# Side-chain edits in a minibinder for a dipteran kinase

The target was a non-specific serine/threonine protein kinase from Diptera.

Target sequence: MSLEILKQGAEGRLYLGDFKGEACLIKERFVKKYRHPELNTQITRQRMKAEAKASGRCLAAGILAPKILHSDLNTHKLYMEYFDAAKTAKQFIQETVSTQTEDEAKKCLLEFCTRIGEIIGKMHSNHIIHGDLTTSNILINPKGGDYDVILIDFGLSHYNQATEDKGVDLYVLERALLSTHSEQPYIFEHVLAAYRTACGKDEQAVLTKFEEVRARGRKRTMIG

Starting binder: MTFEERSLQLIEENRKKSPAEIYRIVAAEMRVAGGDASLFEKNRDIILELLLEYAYKHPEIFN

Structure prediction before any mutation:
Amino acid sequence: MSLEILKQGAEGRLYLGDFKGEACLIKERFVKKYRHPELNTQITRQRMKAEAKASGRCLAAGILAPKILHSDLNTHKLYMEYFDAAKTAKQFIQETVSTQTEDEAKKCLLEFCTRIGEIIGKMHSNHIIHGDLTTSNILINPKGGDYDVILIDFGLSHYNQATEDKGVDLYVLERALLSTHSEQPYIFEHVLAAYRTACGKDEQAVLTKFEEVRARGRKRTMIG
Amino acid sequence: MTFEERSLQLIEENRKKSPAEIYRIVAAEMRVAGGDASLFEKNRDIILELLLEYAYKHPEIFN
């Protein structure tokens, strides 16, 4: 079956392919052969393994993530479940705000915020760090008259019980929401509120680290 | 300090760790360093290139 390129960047590409006759998403990571190619291969394979492990840990914890179908360490291709009808959280928020009244949009988005916060809280209560938690890496997948929330792109993910990395995940999400949806500041506020109900016994320690990370980020953006 | 300079500093500080761990640590720190996700997203590809360049100059690190 011919492969169709869906997206390409400097680090790799995403394309639609098949695995054992079923459509799937293929994530290929590029290898730079002229600069220490053995080390580049080693790093790339380790990143692929970590990504597959993190997605599997989410699924085992009841958090929706792409099922990993195959890992080809020789061609640096990771084969995974493809959600062809899904849209990103970024798109979902933009469409909700643009197609509904302010009151209707807020009601819809508060339900959405509750789901997002609970899922991220569950992820962190299982000590899974996403590492790249932006609104482009959260999928809204239709399911009857409702939807599922699916976390994707675990390329920077790892396991860590330390609370700082959980605070960083929250900061990345806050920045993604504020930079794209500045007119709806209530979105992150409600995601955080729901997160607090789901993140487990380390809640206060995580919130403390989140505030430290926020302060560090604000200071750096003001340099200049 | 530029993105490149800070990334190289972090690579040097963590040179005793595995290459994948170095990459992850640098990516995590640089995500916060700009305070703006767009700066990290624009420059994230460079981190691997800097790590490979550093390894080329210091071949004993990853043996």
């Amino acid at each position: 079956m011919s492969l169709e390129i869906l997206k390409q960047g400097a680090e790799g590409r995403l394309y639609l392919g098949d695995f054992k006759g079923e459509a799937c998403l293929i994530k290929e990571r590029f290898v730079k052969k002229y600069r220490h190619p053995e080390l580049n291969t080693q790093i790339t394979r380790q990143r692929m393994k970590a990504e597959a492990k993190a997605s599997g840990r989410c699924l085992a914890a009841g958090i929706l993530a792409p099922k990993i179908l195959h890992s080809d360490l020789n061609t640096h291709k990771l084969y995974m479940e493809y959600f062809d009808a899904a849209k990103t959280a970024k798109q979902f928020i933009q469409e909700t705000v643009s197609t509904q009244t302010e009151d209707e949009a807020k009601k819809c988005l508060l339900e959405f915020c509750t789901r997002i916060g609970e899922i991220i809280g569950k992820m962190h209560s299982n000590h899974i760090i996403h590492g790249d938690l932006t609104t482009s890496n959260i999928l809204i997948n239709p399911k009857g008259g409702d939807y599922d929330v699916i976390l994707i792109d675990f390329g920077l993910s790892h396991y860590n019980q330390a609370t700082e990395d959980k605070g960083v995940d929250l900061y990345v999400l806050e920045r993604a929401l504020l930079s794209t949806h500045s007119e709806q500041p209530y979105i992150f506020e409600h995601v955080l509120a729901a997160y607090r109900t789901a993140c487990g016994k380390d809640e206060q320690a995580v919130l403390t680290k989140f505030e430290e990370v926020r302060a560090r980020g604000r200071k750096r953006t003001m340099i200049g | 300090m530029t993105f490149e300079e800070r990334s190289l500093q972090l690579i040097e500080e963590n040179r005793k760790k595995s290459p994948a761990e170095i990459y992850r640590i640098v990516a995590a720190e640089m995500r916060v360093a700009g305070g703006d996700a767009s700066l990290f997203e624009k420059n994230r590809d460079i981190i691997l290139e800097l790590l490979l360049e550093y390894a080329y100059k210091h071949p004993e690190i990853f043996n």

Nothing here was measured; all structures and outcomes are predictions.

## 1. P19V and D45M

The binder edits P19V and D45M came out behind the starting design, the first parent, in the prediction. P19 in helix 2 had rested against target L39 and I43, while D45 in helix 3 lay near the like-charged target E11. The mutant could not be placed reliably, so contacts could not explain the loss.

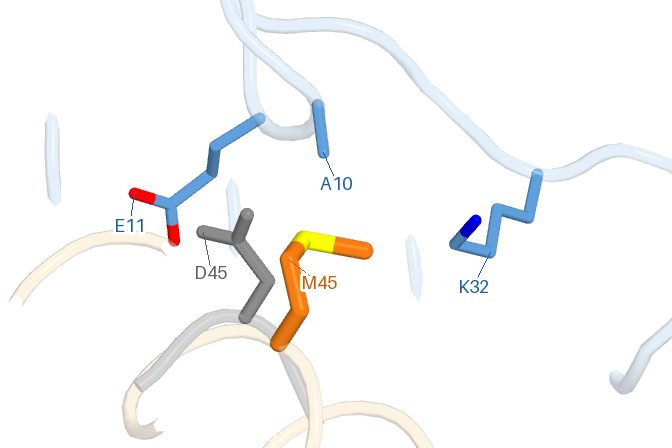
D45M overlaid on the parent's pose near target A10, E11 and K32, with the old side chain gray, the new one orange and target residues blue. Throughout, dashed lines are the polar contacts of just the one model drawn; the discussion ignores those that don't recur across predictions.

## 2. R31P

R31P, in helix 2, was predicted to be harmful. The arginine had hydrogen-bonded to the backbone of target G131 and leaned on target V172. No dependable pose emerged, but proline cannot donate that bond and probably also disturbed the helix.

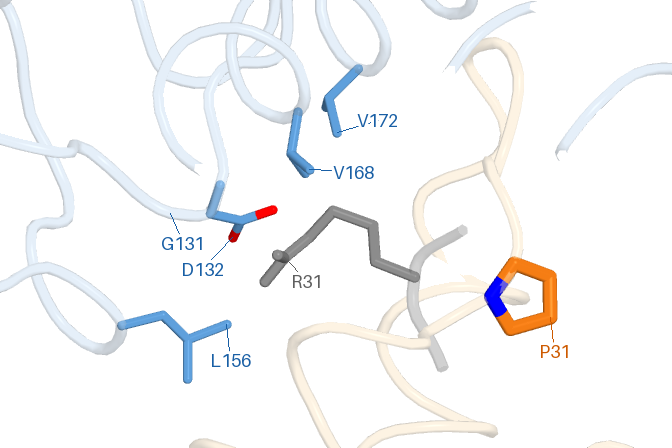
R31P overlaid on the parent's pose near target G131, D132 and V172.

## 3. A20F and G34F

With A20F and G34F, the modelled interface improved greatly, and this mutant became the parent. In helix 2, A20 had reached only target Q46, whereas F20 also covered R47 and A50. In the following loop, G34 had grazed target R220 and T221, and F34 met G224. The rings plausibly buried more surface, though neither edit was tested alone.

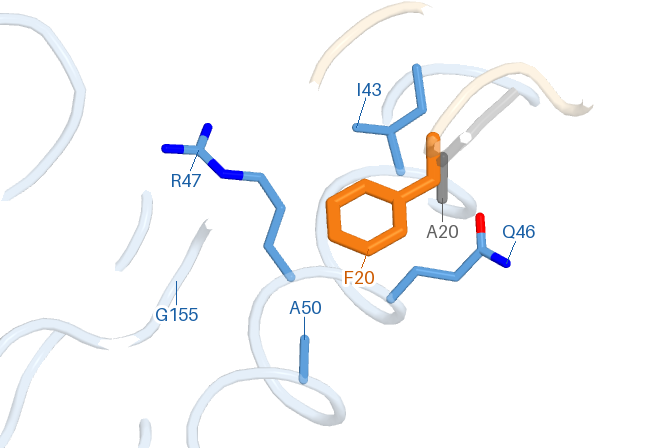
A20F beside target Q46, R47 and A50.

## 4. L52S

L52S, in helix 3, was predicted to be helpful and was carried forward. Leucine had contacted target L39 and N40; serine sat against target R35. A small polar residue may have suited this partly polar stretch better, although contacts also shifted elsewhere, with binder V32 reaching target R216.

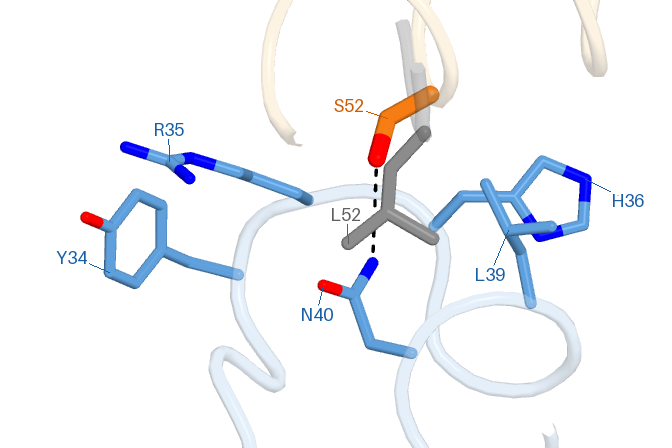
L52S beside target R35, H36, L39 and N40.

## 5. E29D and E49P

The modelled interface deteriorated with E29D and E49P, so the parent stayed. The shorter acid in helix 2 switched its salt bridge from target R216 to R220. In helix 3, proline touched target Y34 but gave up the salt bridge from E49 to target R35. That loss or a strained helix could have been responsible, as could E29D.

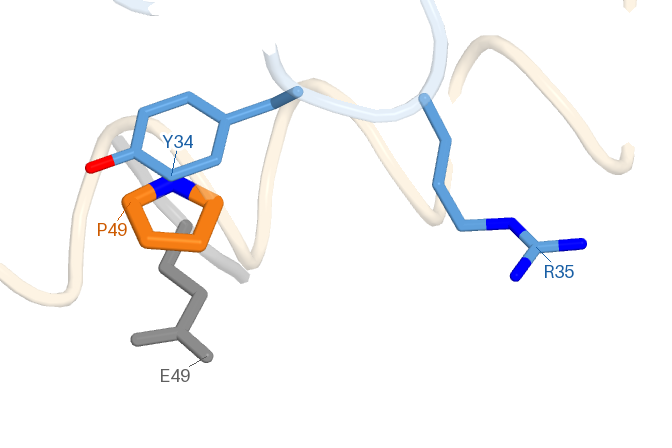
E49P beside target Y34 and R35.

## 6. Y23F and F62L

Y23F with F62L came out ahead in the prediction, giving a new parent. In helix 2, F23 kept tyrosine's contacts with target I43 and L156 and added R47. Loop residue L62 still lay against target H36, E38 and L39, and gained a backbone hydrogen bond to Q42. Shedding a hydroxyl and trimming a ring may together have allowed a closer fit.

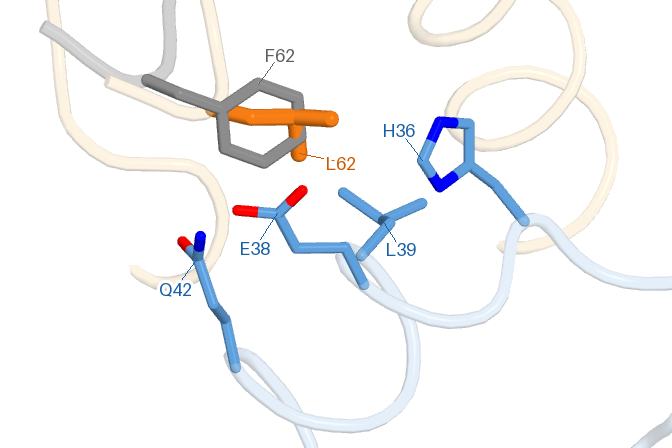
F62L beside target H36, E38, L39 and Q42.

## 7. A37E and L62Y

Together, A37E and L62Y were predicted to be harmful and were dropped. A37 in helix 3 had nestled against target R175, while glutamate only skimmed T134, A176 and S179. Binder Y62 retained target L39 but lost H36, E38 and the bond to Q42. The ring perhaps fitted poorly, but either edit could have carried the cost.

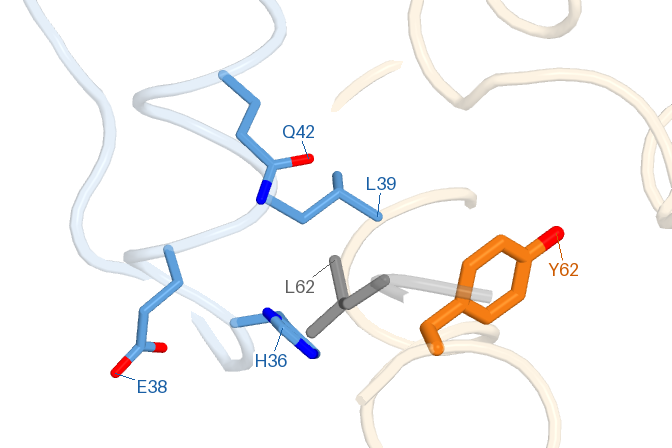
L62Y beside target H36, E38, L39 and Q42.

## 8. L51A

L51A, in helix 3, fell far behind the parent in the prediction. Leucine had pressed against target L39, which alanine hardly reached. The size of the loss suggested that this hydrophobic contact helped seat the helix, and binder D45 and L48 also lost their hold on target R35.

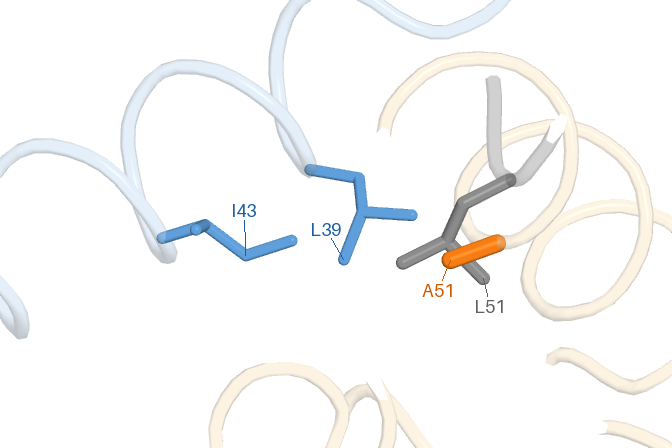
L51A beside target L39 and I43.

## 9. D45Q

D45Q was predicted to be harmless but brought no clear gain, so the parent was retained. The aspartate in helix 3 had lain near the like-charged target E11 while forming a salt bridge with target R35. Glutamine merely brushed both. Removing a repulsion and an attraction together may have cancelled out.

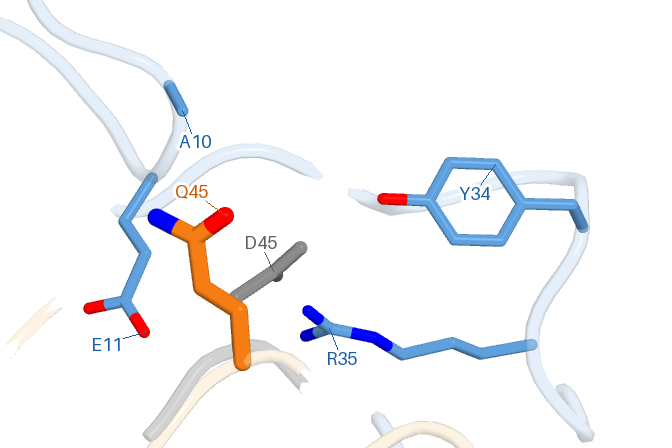
D45Q beside target A10, E11, Y34 and R35.

## 10. R24P and E41K

Under R24P and E41K, the modelled interface deteriorated sharply. Binder R24 had both touched and hydrogen-bonded to target H158; proline made no lasting contact and probably distorted helix 2. In helix 3, E41 had scarcely met target E11, whereas lysine brought a positive charge near target K7. Both were plausible liabilities, and neither was kept.

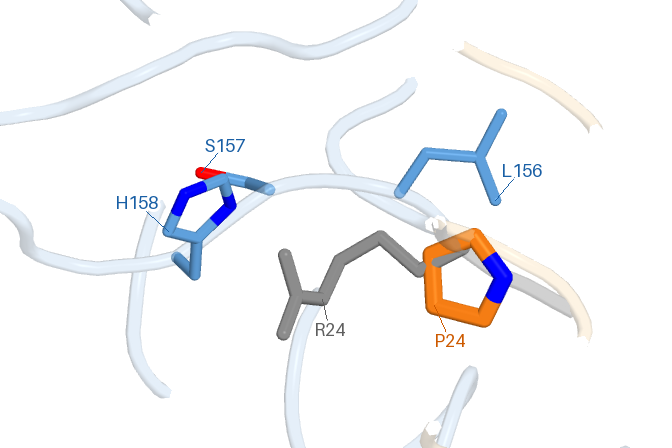
R24P beside target L156, S157 and H158.

## 11. V32F and L62V

The mutant carrying V32F and L62V came out behind in the prediction. V32 in helix 2 had fitted among target V168, V213 and R216, but phenylalanine met Y171 instead. Binder V62 preserved leucine's contacts. This pointed to excess bulk at position 32, although the pairing left that unproven.

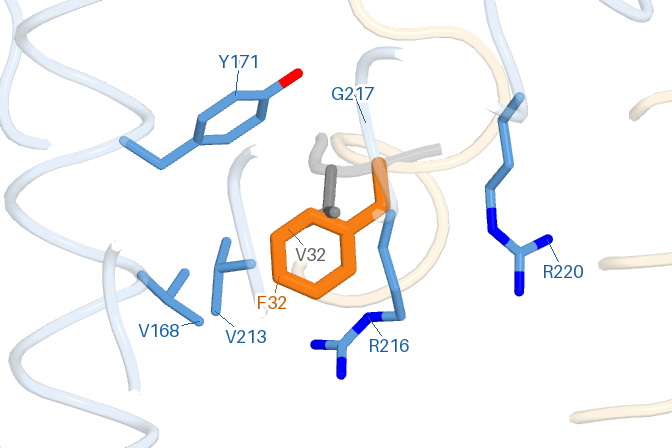
V32F beside target V168, Y171, V213 and R216.

## 12. F20L

F20L, in helix 2, was predicted to be harmful. Leucine kept target Q46 and R47 and added a backbone hydrogen bond to Q46, but no longer reached A50. Binder R31 and G35 also lost hydrogen bonds to the target. Since alanine had missed A50 too, the ring's reach seemed useful.

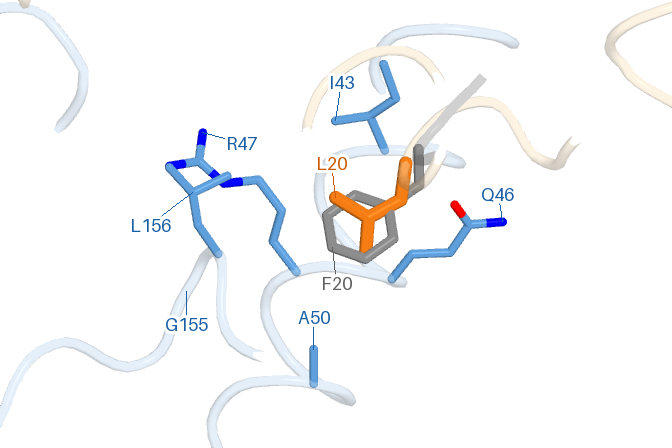
F20L beside target Q46, R47 and A50.

## 13. A33K and A55Y

A33K with A55Y left the mutant far behind in the prediction. A33 in helix 2 had sat against target R220, while lysine made only glancing contact with R216 and T221. In helix 3, Y55 touched target H36 and L39, just as alanine had. Positive charge near arginines, or crowding by the ring, might have shifted the binder, whose L62 lost target L39.

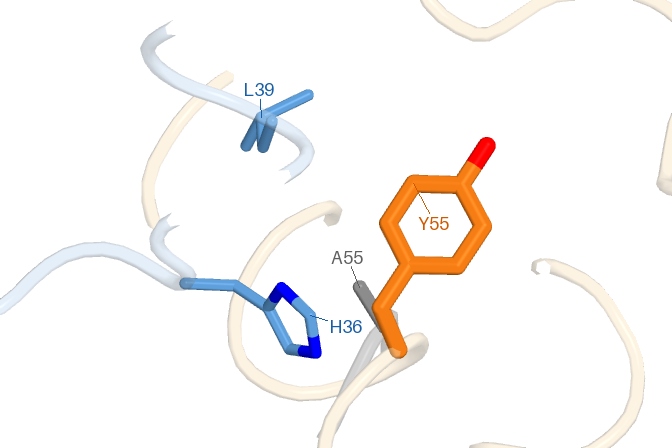
A55Y beside target H36 and L39.

## 14. L48T and L51V

The helix 3 edits L48T and L51V were predicted to be very harmful. Binder position 48 kept target I43 but exchanged R35 for Y34, and position 51 moved from target L39 to I43. Threonine and valine are shorter than leucine and branch close to the backbone, so both packing and helix stability may have suffered.

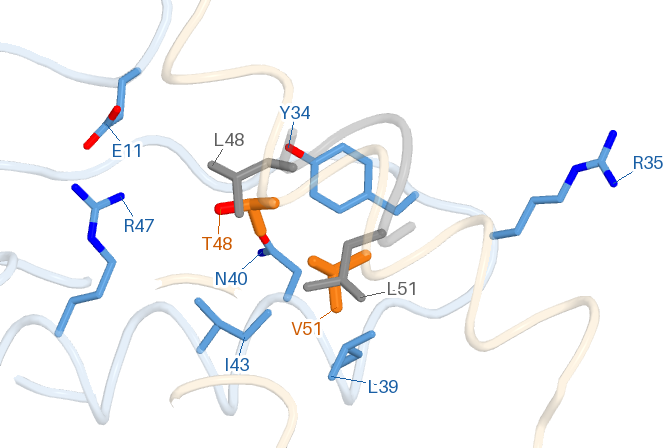
L48T and L51V beside target Y34, R35, L39 and I43.

## 15. L51R

L51R came out far behind in the prediction, leaving the parent unchanged. No trustworthy pose showed where the arginine went. A long, charged side chain was presumably a poor substitute for leucine against the hydrophobic target L39.

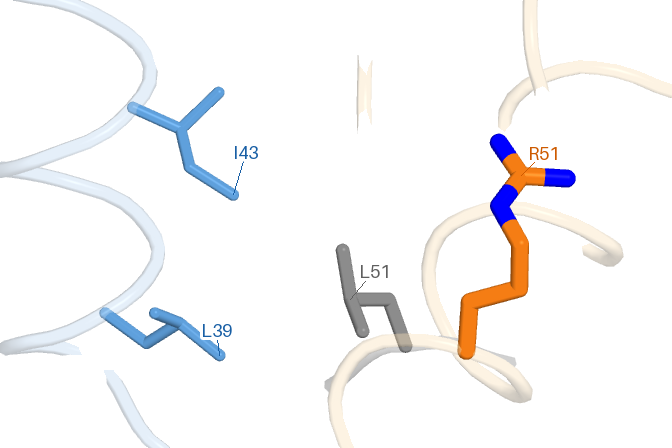
L51R beside target L39 and I43.

## What the predictions favored

The best design carried A20F, Y23F, G34F, L52S and F62L, and came out far ahead of the start in the prediction.

Final binder: MTFEERSLQLIEENRKKSPFEIFRIVAAEMRVAFGDASLFEKNRDIILELLSEYAYKHPEILN

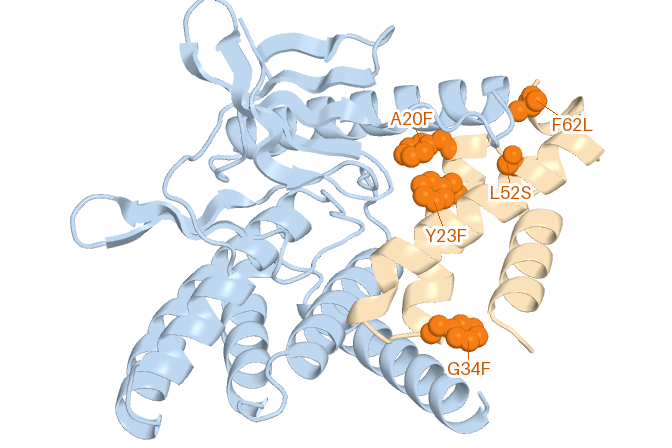
The final complex, with the target pale blue, the binder pale orange and side chains that differ from the start as orange spheres.

The predictions favored nonpolar side chains of the right size around target L39, I43, A50 and L156. Single edits gave the clearest support, for leucine at binder position 51, phenylalanine at 20 and, as a polar exception, serine over leucine at 52. Paired edits were consistent with phenylalanine at 23 and 34, leucine at 48 and 62, valine at 32, and alanine at 33, 37 and 55.

Around this packing, the preferred design kept polar links from binder R24 to target H158, R31 to the backbone of target G131, E29 to target R216 and E49 to target R35. Binder position 45 accepted either aspartate or glutamine.

The predictions argued against shortening or charging binder L51 and against introducing proline into the contacting helices. Less certainly, they disfavored bulky rings at binder positions 32, 55 and 62, and lysines placed beside the target's own positive charges.